Designing a minibinder against an MGMT family protein

The binder covers a mixed surface of helices and loops on an MGMT family protein from Acidimicrobiia. A helical stretch of this target presents arginines, alanines and an asparagine, while a nearby tyrosine, a tryptophan and several loop residues complete the site.

Target sequence: MSSVPVDEGGRTFTERVYSTIESLAEGEVATYGEIAADAGRPGAARAVGRILANSDGLPWWRVVTREGRLVPGLEDEHALRLAREGLAVRHNRVVRSSGAKPE

The binder has 75 residues and meets the target with its first two helices and the loop between them.

Starting binder sequence: SEVEKMKKELKELLDKYMDIFEKMGIDDEDSIAQYHKFVQQLRKAKTKEELEKVKEEMTKKFVEKVKEQLKKLNQ

The predicted pose of the binder on its target:
């Protein structure tokens, strides 16, 4: 029955997207493109977006655009959820500390 | 119901817009975030009036993005 290759454990791309998004901890964010790459299909950011937008129960507020932009029209709820997790939002973008250097 | 039928029709329209964006090479993540907004607005709407407003906004945003892309291609 296995005519289509799957990962060890039988995960599809959609399942890998769910797993990747669910693995984001409180206070973490990722971009649609980063999720796509981590799920094994670099360049599939639009597919990630469709999966996320049509899902129920995923921490959607932890996914932002490459520029850190919040979901338009939902900025208040999005910013509130991020603030509860310790992330600052300015001008509808997640503020990443520019004065601190990651190692 | 009429509301649920309209939701289904508008979701199909939204997905067609996304298919057109893909064919035109529109791949910016802002357009993906706009898709998320409209999906949520369609899910939350309870009246035909609310759905008409969502339809107007999503169509307006679609036209704006296509115009932007066409302008880039002509430069």
């Amino acid at each position: 029955m296995s005519s289509v290759p799957v990962d060890e454990g039988g995960r599809t791309f959609t399942e890998r997207v769910y797993s990747t998004i669910e693995s984001l901890a409180e206070g973490e964010v990722a971009t649609y493109g980063e999720i796509a790459a981590d799920a094994g299909r670099p360049g599939a950011a639009r597919a990630v977006g469709r999966i996320l937008a049509n899902s129920d129960g995923l921490p959607w507020w932890r996914v932002v655009t490459r520029e850190g932009r919040l979901v338009p029209g939902l900025e208040d709820e999005h910013a509130l959820r991020l603030a509860r997790e310790g992330l600052a939002v300015r001008h509808n973008r997640v503020v990443r500390s520019s004065g601190a250097k990651p190692e | 119901s009429e509301v649920e039928k309209m939701k289904k029709e508008l979701k199909e329209l939204l997905d067609k817009y996304m298919d057109i964006f893909e064919k035109m090479g529109i791949d910016d993540e802002d357009s993906i975030a706009q898709y998320h907004k409209f999906v949520q607005q369609l899910r939350k709407a309870k009246t035909k009036e609310e759905l008409e407003k969502v339809k107007e906004e999503m169509t307006k945003k679609f036209v704006e993005k296509v115009k932007e892309q066409l302008k880039k291609l002509n430069q």

All structures and binding effects described here are computed, not measured. Each step makes a substitution in the current lead, meaning the best design up to that point.

1. Verdict on Glu29Thr? Predicted to be strongly detrimental. In the starting design, Glu29 on the binder's second helix lies against target Tyr32 and Thr65 and hydrogen-bonds to the backbone of target Arg66. With threonine, the binder cannot be placed reliably on the target. A shorter, uncharged side chain probably fails to reach that backbone. The starting design remains the current lead.

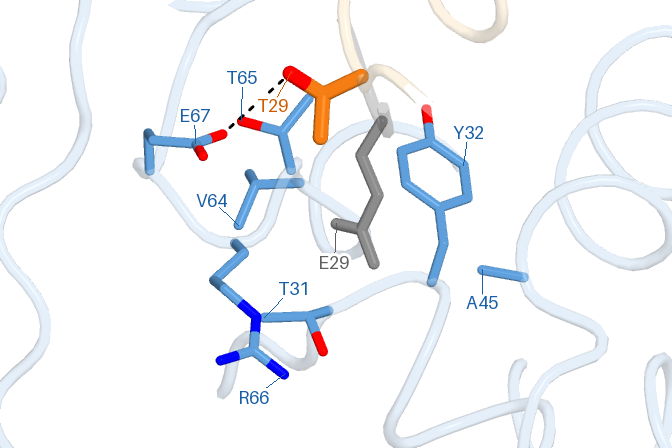
Glu29Thr near target Tyr32, Thr65 and Arg66, with the old side chain in gray, the new one in orange and target residues in blue. Dashes in these pictures mark polar contacts in a single prediction; a bond that most other predictions lack is treated as absent in the text.

2. Is Val39Glu a help, a hindrance, or neither for binding the target? A major hindrance, by prediction. Val39, on the second helix, rests against target Ala53, and the glutamate variant has no dependable binding arrangement. A likely reason is the cost of pressing a charged group against a small nonpolar residue. Valine stays.

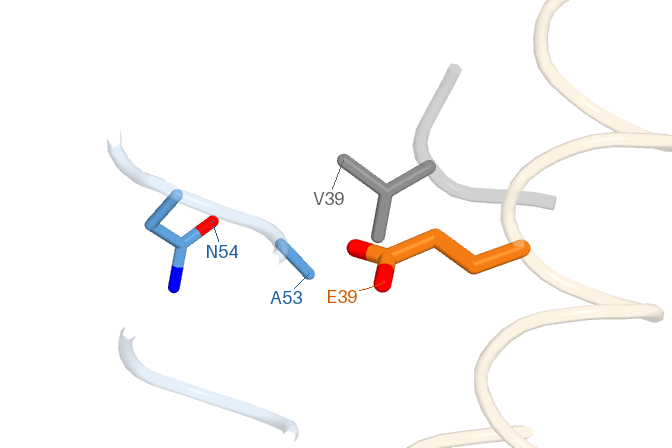
Val39Glu beside target Ala53 and Asn54.

3. Evaluate Asp15Gln: better binder, worse binder, or equivalent? A much worse binder, as modelled. Asp15, on the first helix, only grazes target Arg50, yet with glutamine the complex becomes uncertain. Losing a negative charge near an arginine may matter, though so faint a contact does not explain the size of the drop. Aspartate is retained.

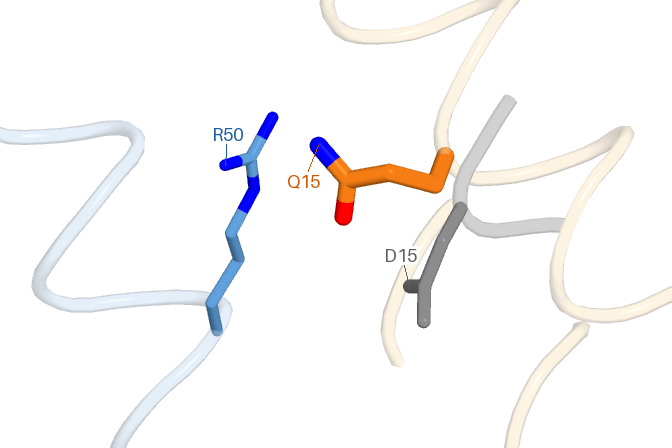
Asp15Gln beside target Arg50.

4. Verdict on Gln40Val? Predicted to be beneficial. Gln40, on the second helix, hardly reaches target Leu74, whereas valine settles against it. Binder Tyr35 also gains contact with target Gly49, while binder Arg43 loses its salt bridge to target Asp56. The nonpolar match between valine and leucine plausibly outweighs that loss. This variant becomes the current lead.

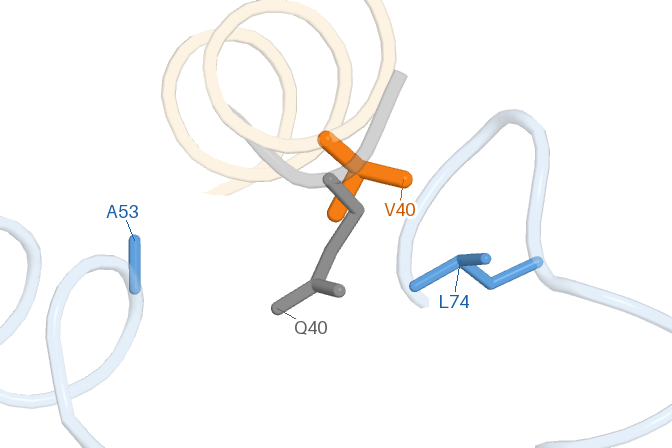
Gln40Val with target Ala53 and Leu74.

5. Does Glu29His help binding, hinder it, or do neither? It is expected to hinder it severely. In the current lead, Glu29 touches target Tyr32, Thr65 and Arg66 and hydrogen-bonds to the backbone of target Gly33 and Arg66. Histidine leaves the binder without a credible placement, perhaps because its ring cannot reproduce the hydrogen bonds of a carboxylate on a flexible arm. Glutamate stays.

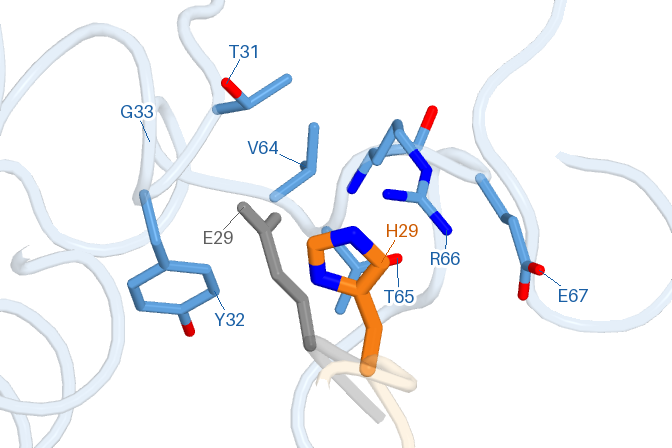
Glu29His among target Tyr32, Gly33, Thr65 and Arg66.

6. Evaluate His36Val: better, worse, or equivalent? Far worse in predicted binding. His36, on the second helix, nestles among target Ala53, Trp60 and Val71. The valine variant yields no trustworthy complex. Although these neighbours are largely nonpolar, a short, branched side chain probably cannot span them as the flat histidine ring does. The substitution is dropped.

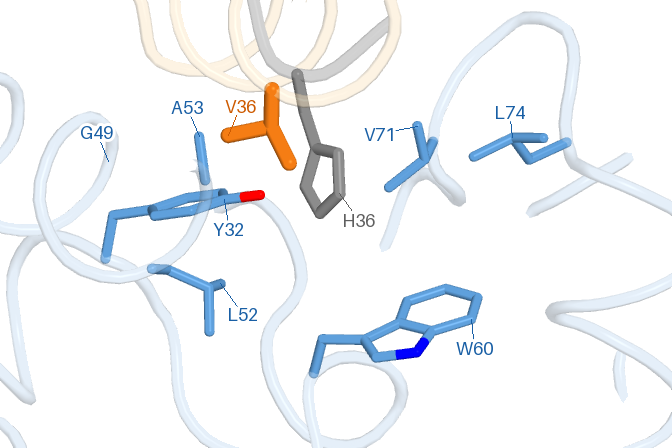
His36Val among target Leu52, Ala53, Trp60 and Val71.

7. Verdict on Asp28Glu? Computed to be detrimental. Asp28, in the binder's loop, skims target Arg46, while the longer glutamate lies against both Ala45 and Arg46. Binder Glu22 and Ala33 gain packing with target Arg46 and Pro72, respectively. However, binder Phe21 loses its packing with Arg46, binder Glu29 loses its packing with target Tyr32, and a backbone hydrogen bond between binder Asp15 and target Arg50 disappears. The new contacts seem to displace more useful ones, and Asp28 stays.

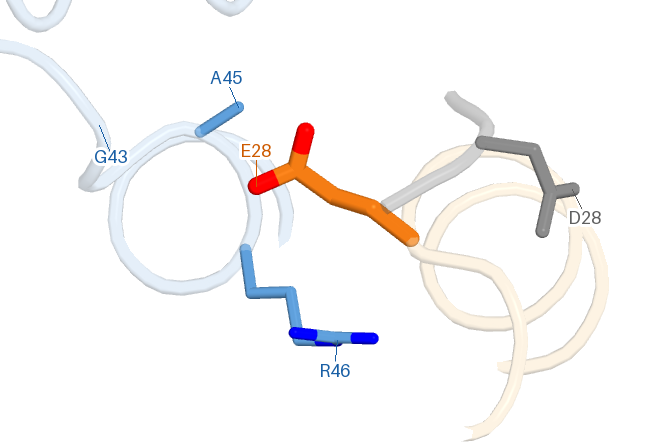
Asp28Glu near target Gly43, Ala45 and Arg46.

8. Would Glu22Tyr be a help, a hindrance, or neither? A large hindrance to predicted binding. Glu22, on the first helix, forms a salt bridge with target Arg46. With tyrosine, no convincing bound arrangement emerges. The missing charge, the bulky ring or both could be responsible. The current lead is unchanged.

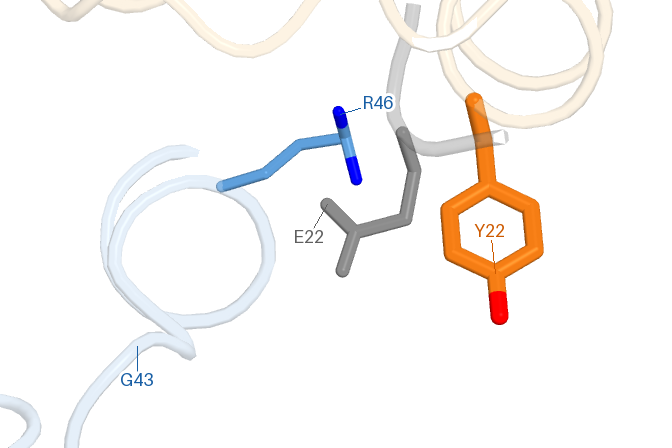
Glu22Tyr near target Gly43 and Arg46.

9. Evaluate Phe21Lys: better binder, worse binder, or equivalent? A much worse binder, by prediction. Phe21, on the first helix, leans on target Arg46, but lysine finds no lasting partner. Binder Ser31 also loses its hydrogen bond to Arg46, the backbone hydrogen bond between binder Asp15 and target Arg50 goes, and packing shifts along the second helix. An aromatic ring can lie favorably against arginine, whereas a positive lysine is probably repelled. Phenylalanine is kept.

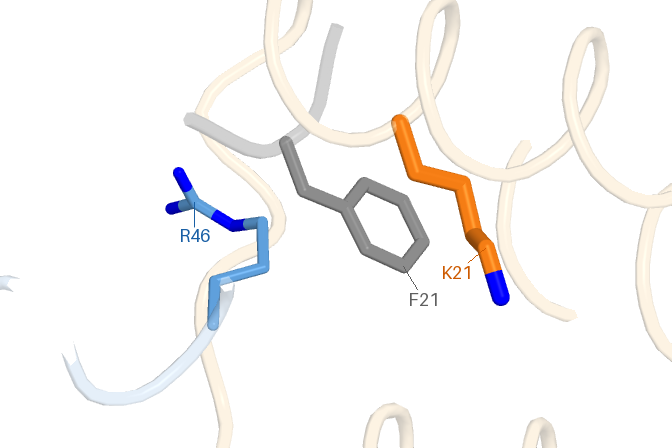
Phe21Lys beside target Arg46.

10. Verdict on Asp19Tyr? Strongly detrimental, as modelled. Asp19, on the first helix, makes a salt bridge with target Arg50, and tyrosine holds no consistent contact in its place. Binder Asp15 loses its backbone hydrogen bond with Arg50, and binder Glu29 and Tyr35 lose some packing. This suggests that negative charge beside Arg50 helps to seat the wider interface. Aspartate remains.

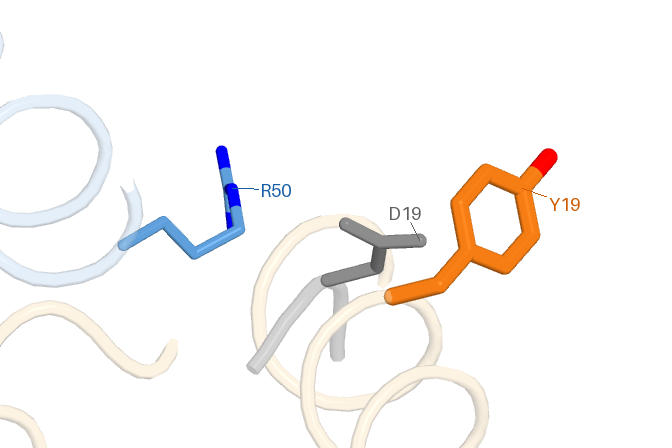
Asp19Tyr beside target Arg50.

11. Is Glu29Trp a help, a hindrance, or neither? A severe hindrance is predicted. The substitution removes the carboxylate that bonds to the backbone of target Gly33 and Arg66, and the binder's position becomes unreliable. Tryptophan offers ample surface for packing, but that apparently cannot replace glutamate's shape and polar bonds. The current lead keeps Glu29.

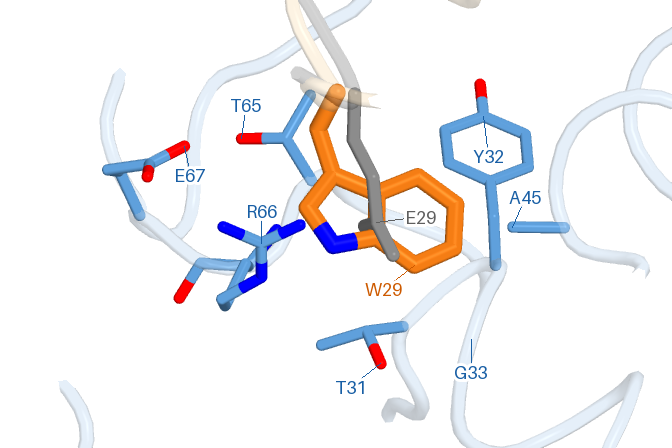
Glu29Trp, with the variant laid onto the earlier design's pose, near target Tyr32, Gly33, Thr65 and Arg66.

12. Evaluate Lys37Gly: better, worse, or equivalent? Better, in computed binding. Lys37, on the second helix, rests on target Pro72, while glycine only brushes Val71 and Pro72. Binder His36 gains contact with target Leu52, and binder Tyr35 loses contact with target Gly49. Glycine usually destabilizes a helix, but removing the long side chain here may let neighbouring His36 sit more snugly. Gly37 joins Val40 in the current lead.

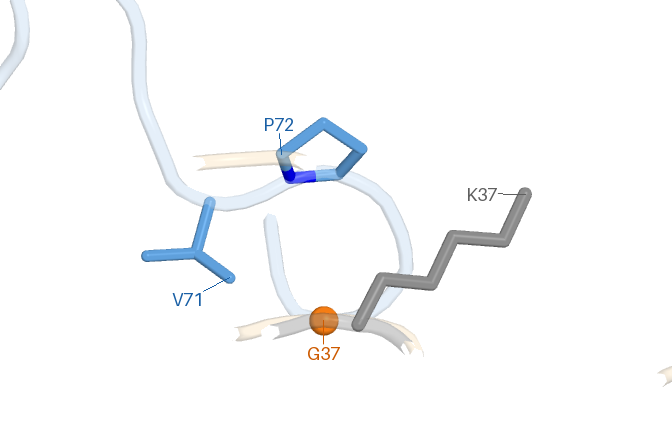
Lys37Gly beside target Val71 and Pro72.

13. Verdict on Met18Asp? Beneficial, according to the prediction. Met18, on the first helix, lies against target Arg46 and Arg50 and has a backbone hydrogen bond with Arg50. Aspartate lacks that bond, but it keeps the packing and forms salt bridges with both arginines. Matching their positive charge is the likely source of the gain. Asp18 is carried forward in the current lead.

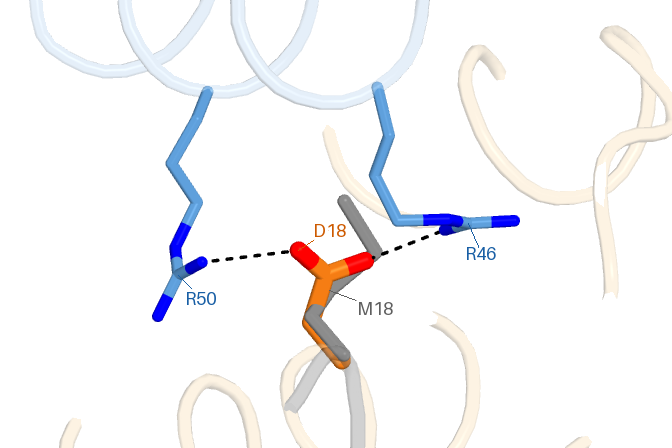
Met18Asp with target Arg46 and Arg50.

14. Does Lys11Pro help, hinder, or do neither? Neither, really: predicted binding is about the same. Lys11, on the first helix, hydrogen-bonds to target Asn54, and proline makes no persistent contact. The salt bridge from binder Lys44 to target Glu77 also disappears. These interactions may contribute little, though the contacts do not explain why a residue that often disrupts helices is tolerated. The substitution is not adopted.

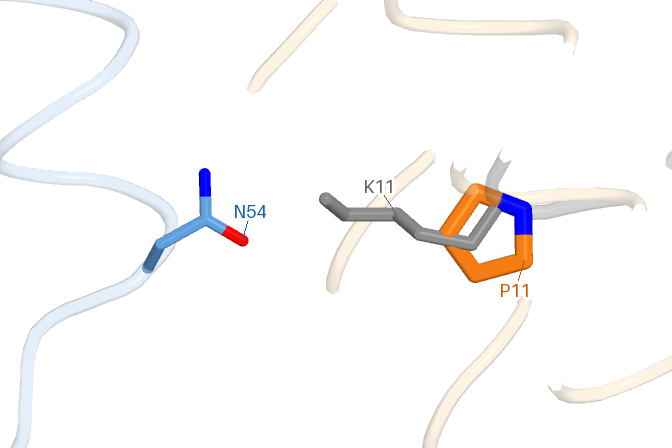
Lys11Pro beside target Asn54.

15. Evaluate Asp28Glu, now in a lead carrying Gly37 and Asp18: better, worse, or equivalent? Roughly equivalent, as computed. This time either loop residue merely grazes target Arg46. Binder Glu22 gains a salt bridge with Arg46, while binder Glu29 loses its packing and salt bridge with target Arg66, changes that may cancel. The contrast with step 7 shows how a substitution's effect can depend on the surrounding sequence. Asp28 stays.

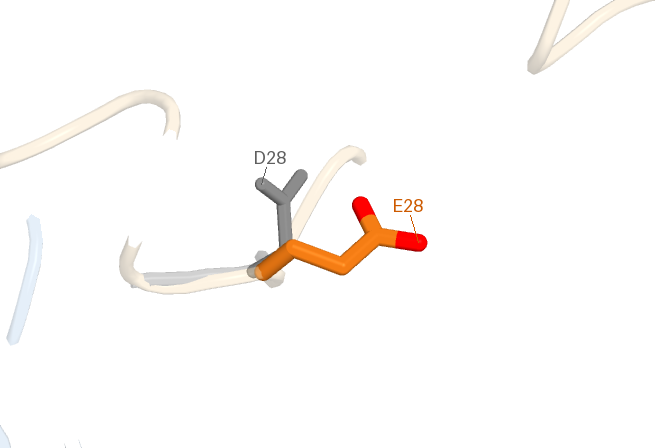
Asp28Glu, with no target residue close enough to be drawn.

16. Verdict on Glu29Arg? Predicted to be detrimental. Glu29 now hydrogen-bonds to the backbone of target Tyr32, Gly33 and Arg66 and forms a salt bridge with Arg66. Arginine touches target Ala45 and Thr65 but makes none of those bonds and brings a positive charge close to Arg66. Binder Lys44 also loses its salt bridge to target Glu77. The site appears to need a negatively charged hydrogen-bond acceptor, and glutamate is retained.

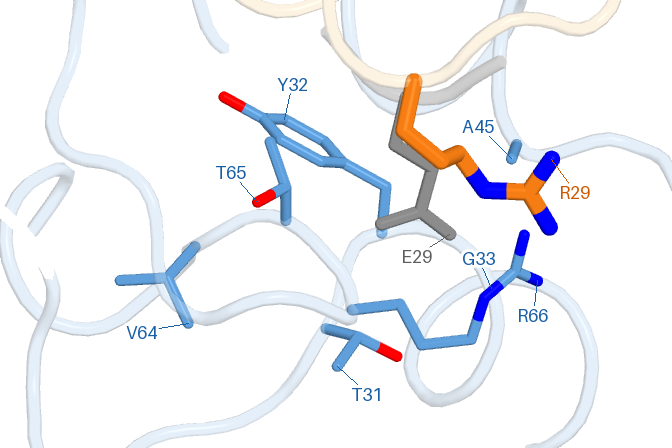
Glu29Arg among target Tyr32, Gly33, Ala45, Thr65 and Arg66.

17. Would Ile26Arg be a help, a hindrance, or neither? A hindrance to modelled binding. Ile26, in the binder's loop, shares a backbone hydrogen bond with target Arg46, and arginine keeps only a glancing contact. Since the lost bond involves backbone, the new side chain may shift the loop, possibly through repulsion between the arginines. Isoleucine stays.

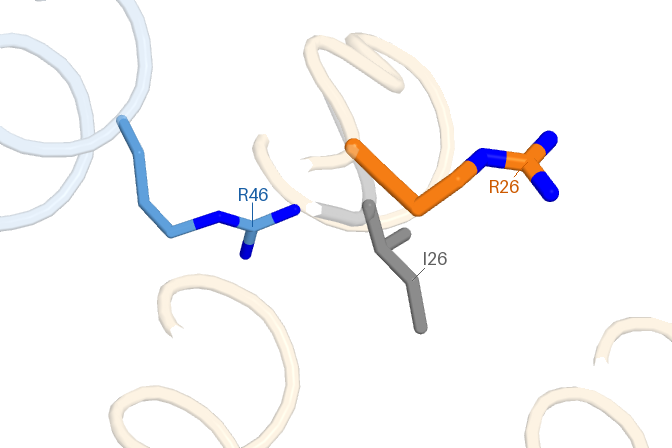
Ile26Arg beside target Arg46.

18. Evaluate Phe21Gln: better binder, worse binder, or equivalent? A worse binder is expected. The ring of Phe21 lies against target Arg46, which glutamine scarcely reaches. Because neutral glutamine falls short as well as the lysine of step 9, repulsion is unlikely to be the whole explanation, and the ring's broad surface probably matters in itself. The current lead is unchanged.

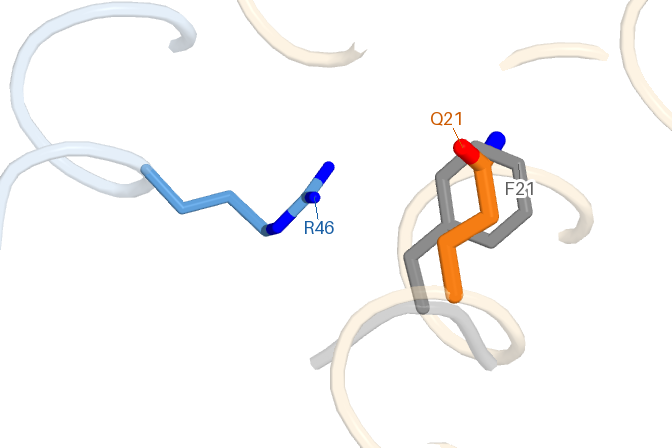
Phe21Gln beside target Arg46.

19. Verdict on Val39Arg? Detrimental, by prediction. Arginine keeps valine's contact with target Ala53 and also reaches target Arg50, putting like charges together. Binder Tyr35 loses its packing with both residues, and binder Lys11 loses its hydrogen bond to target Asn54, although binder His36 gains one to target Tyr32. Taken with step 2, this suggests that position 39 suits a compact nonpolar residue better than a longer one of either charge. Valine remains.

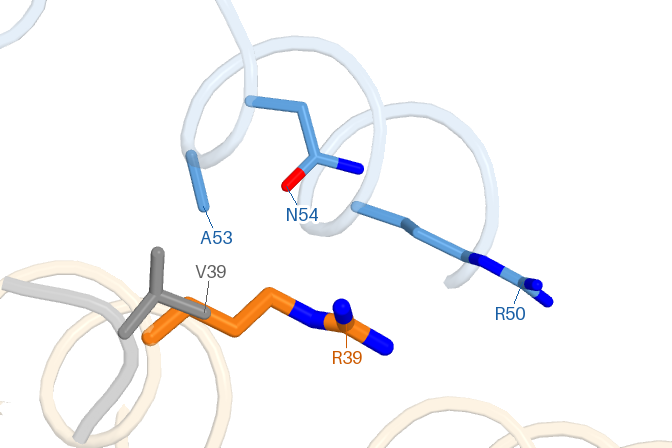
Val39Arg near target Arg50, Ala53 and Asn54.

The best design overall is the lead from step 13, which combines Gln40Val, Lys37Gly and Met18Asp. It is predicted to be a far better binder than the starting design, and its interface is modelled with confidence.

Final binder sequence: SEVEKMKKELKELLDKYDDIFEKMGIDDEDSIAQYHGFVVQLRKAKTKEELEKVKEEMTKKFVEKVKEQLKKLNQ

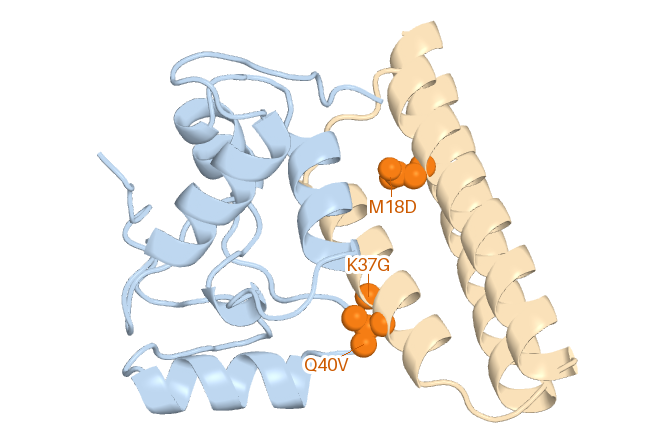
The whole final complex, with the target in pale blue, the binder in pale orange and the side chains that differ from the start as orange spheres.

Against this target, the predictions favor an acidic first helix facing target Arg46 and Arg50. Binder Asp18 pairs with both, Asp15 and Asp19 pair with Arg50, and Glu22 lies against Arg46. That arginine also appears to want the aromatic ring of binder Phe21 and the loop backbone bond seen with Ile26.

On the second helix, the predictions favor glutamate at position 29, where it bonds to the target backbone at Tyr32, Gly33 and Arg66 and outperforms threonine, histidine, tryptophan and arginine. They also favor histidine at 36, against target Leu52, Ala53, Trp60 and Val71, with glycine preferred to lysine at 37. Compact nonpolar side chains suit binder positions 39 and 40, which face target Ala53 and Leu74.

The changes to avoid, on these predictions, are adding positive charge near target Arg46, Arg50 or Arg66, swapping the acids that face them for neutral residues, removing the rings at binder positions 21 and 36, and putting a charge at 39. Extra contacts are not enough by themselves, since a longer side chain can reach more of the target while costing its neighbours their own contacts.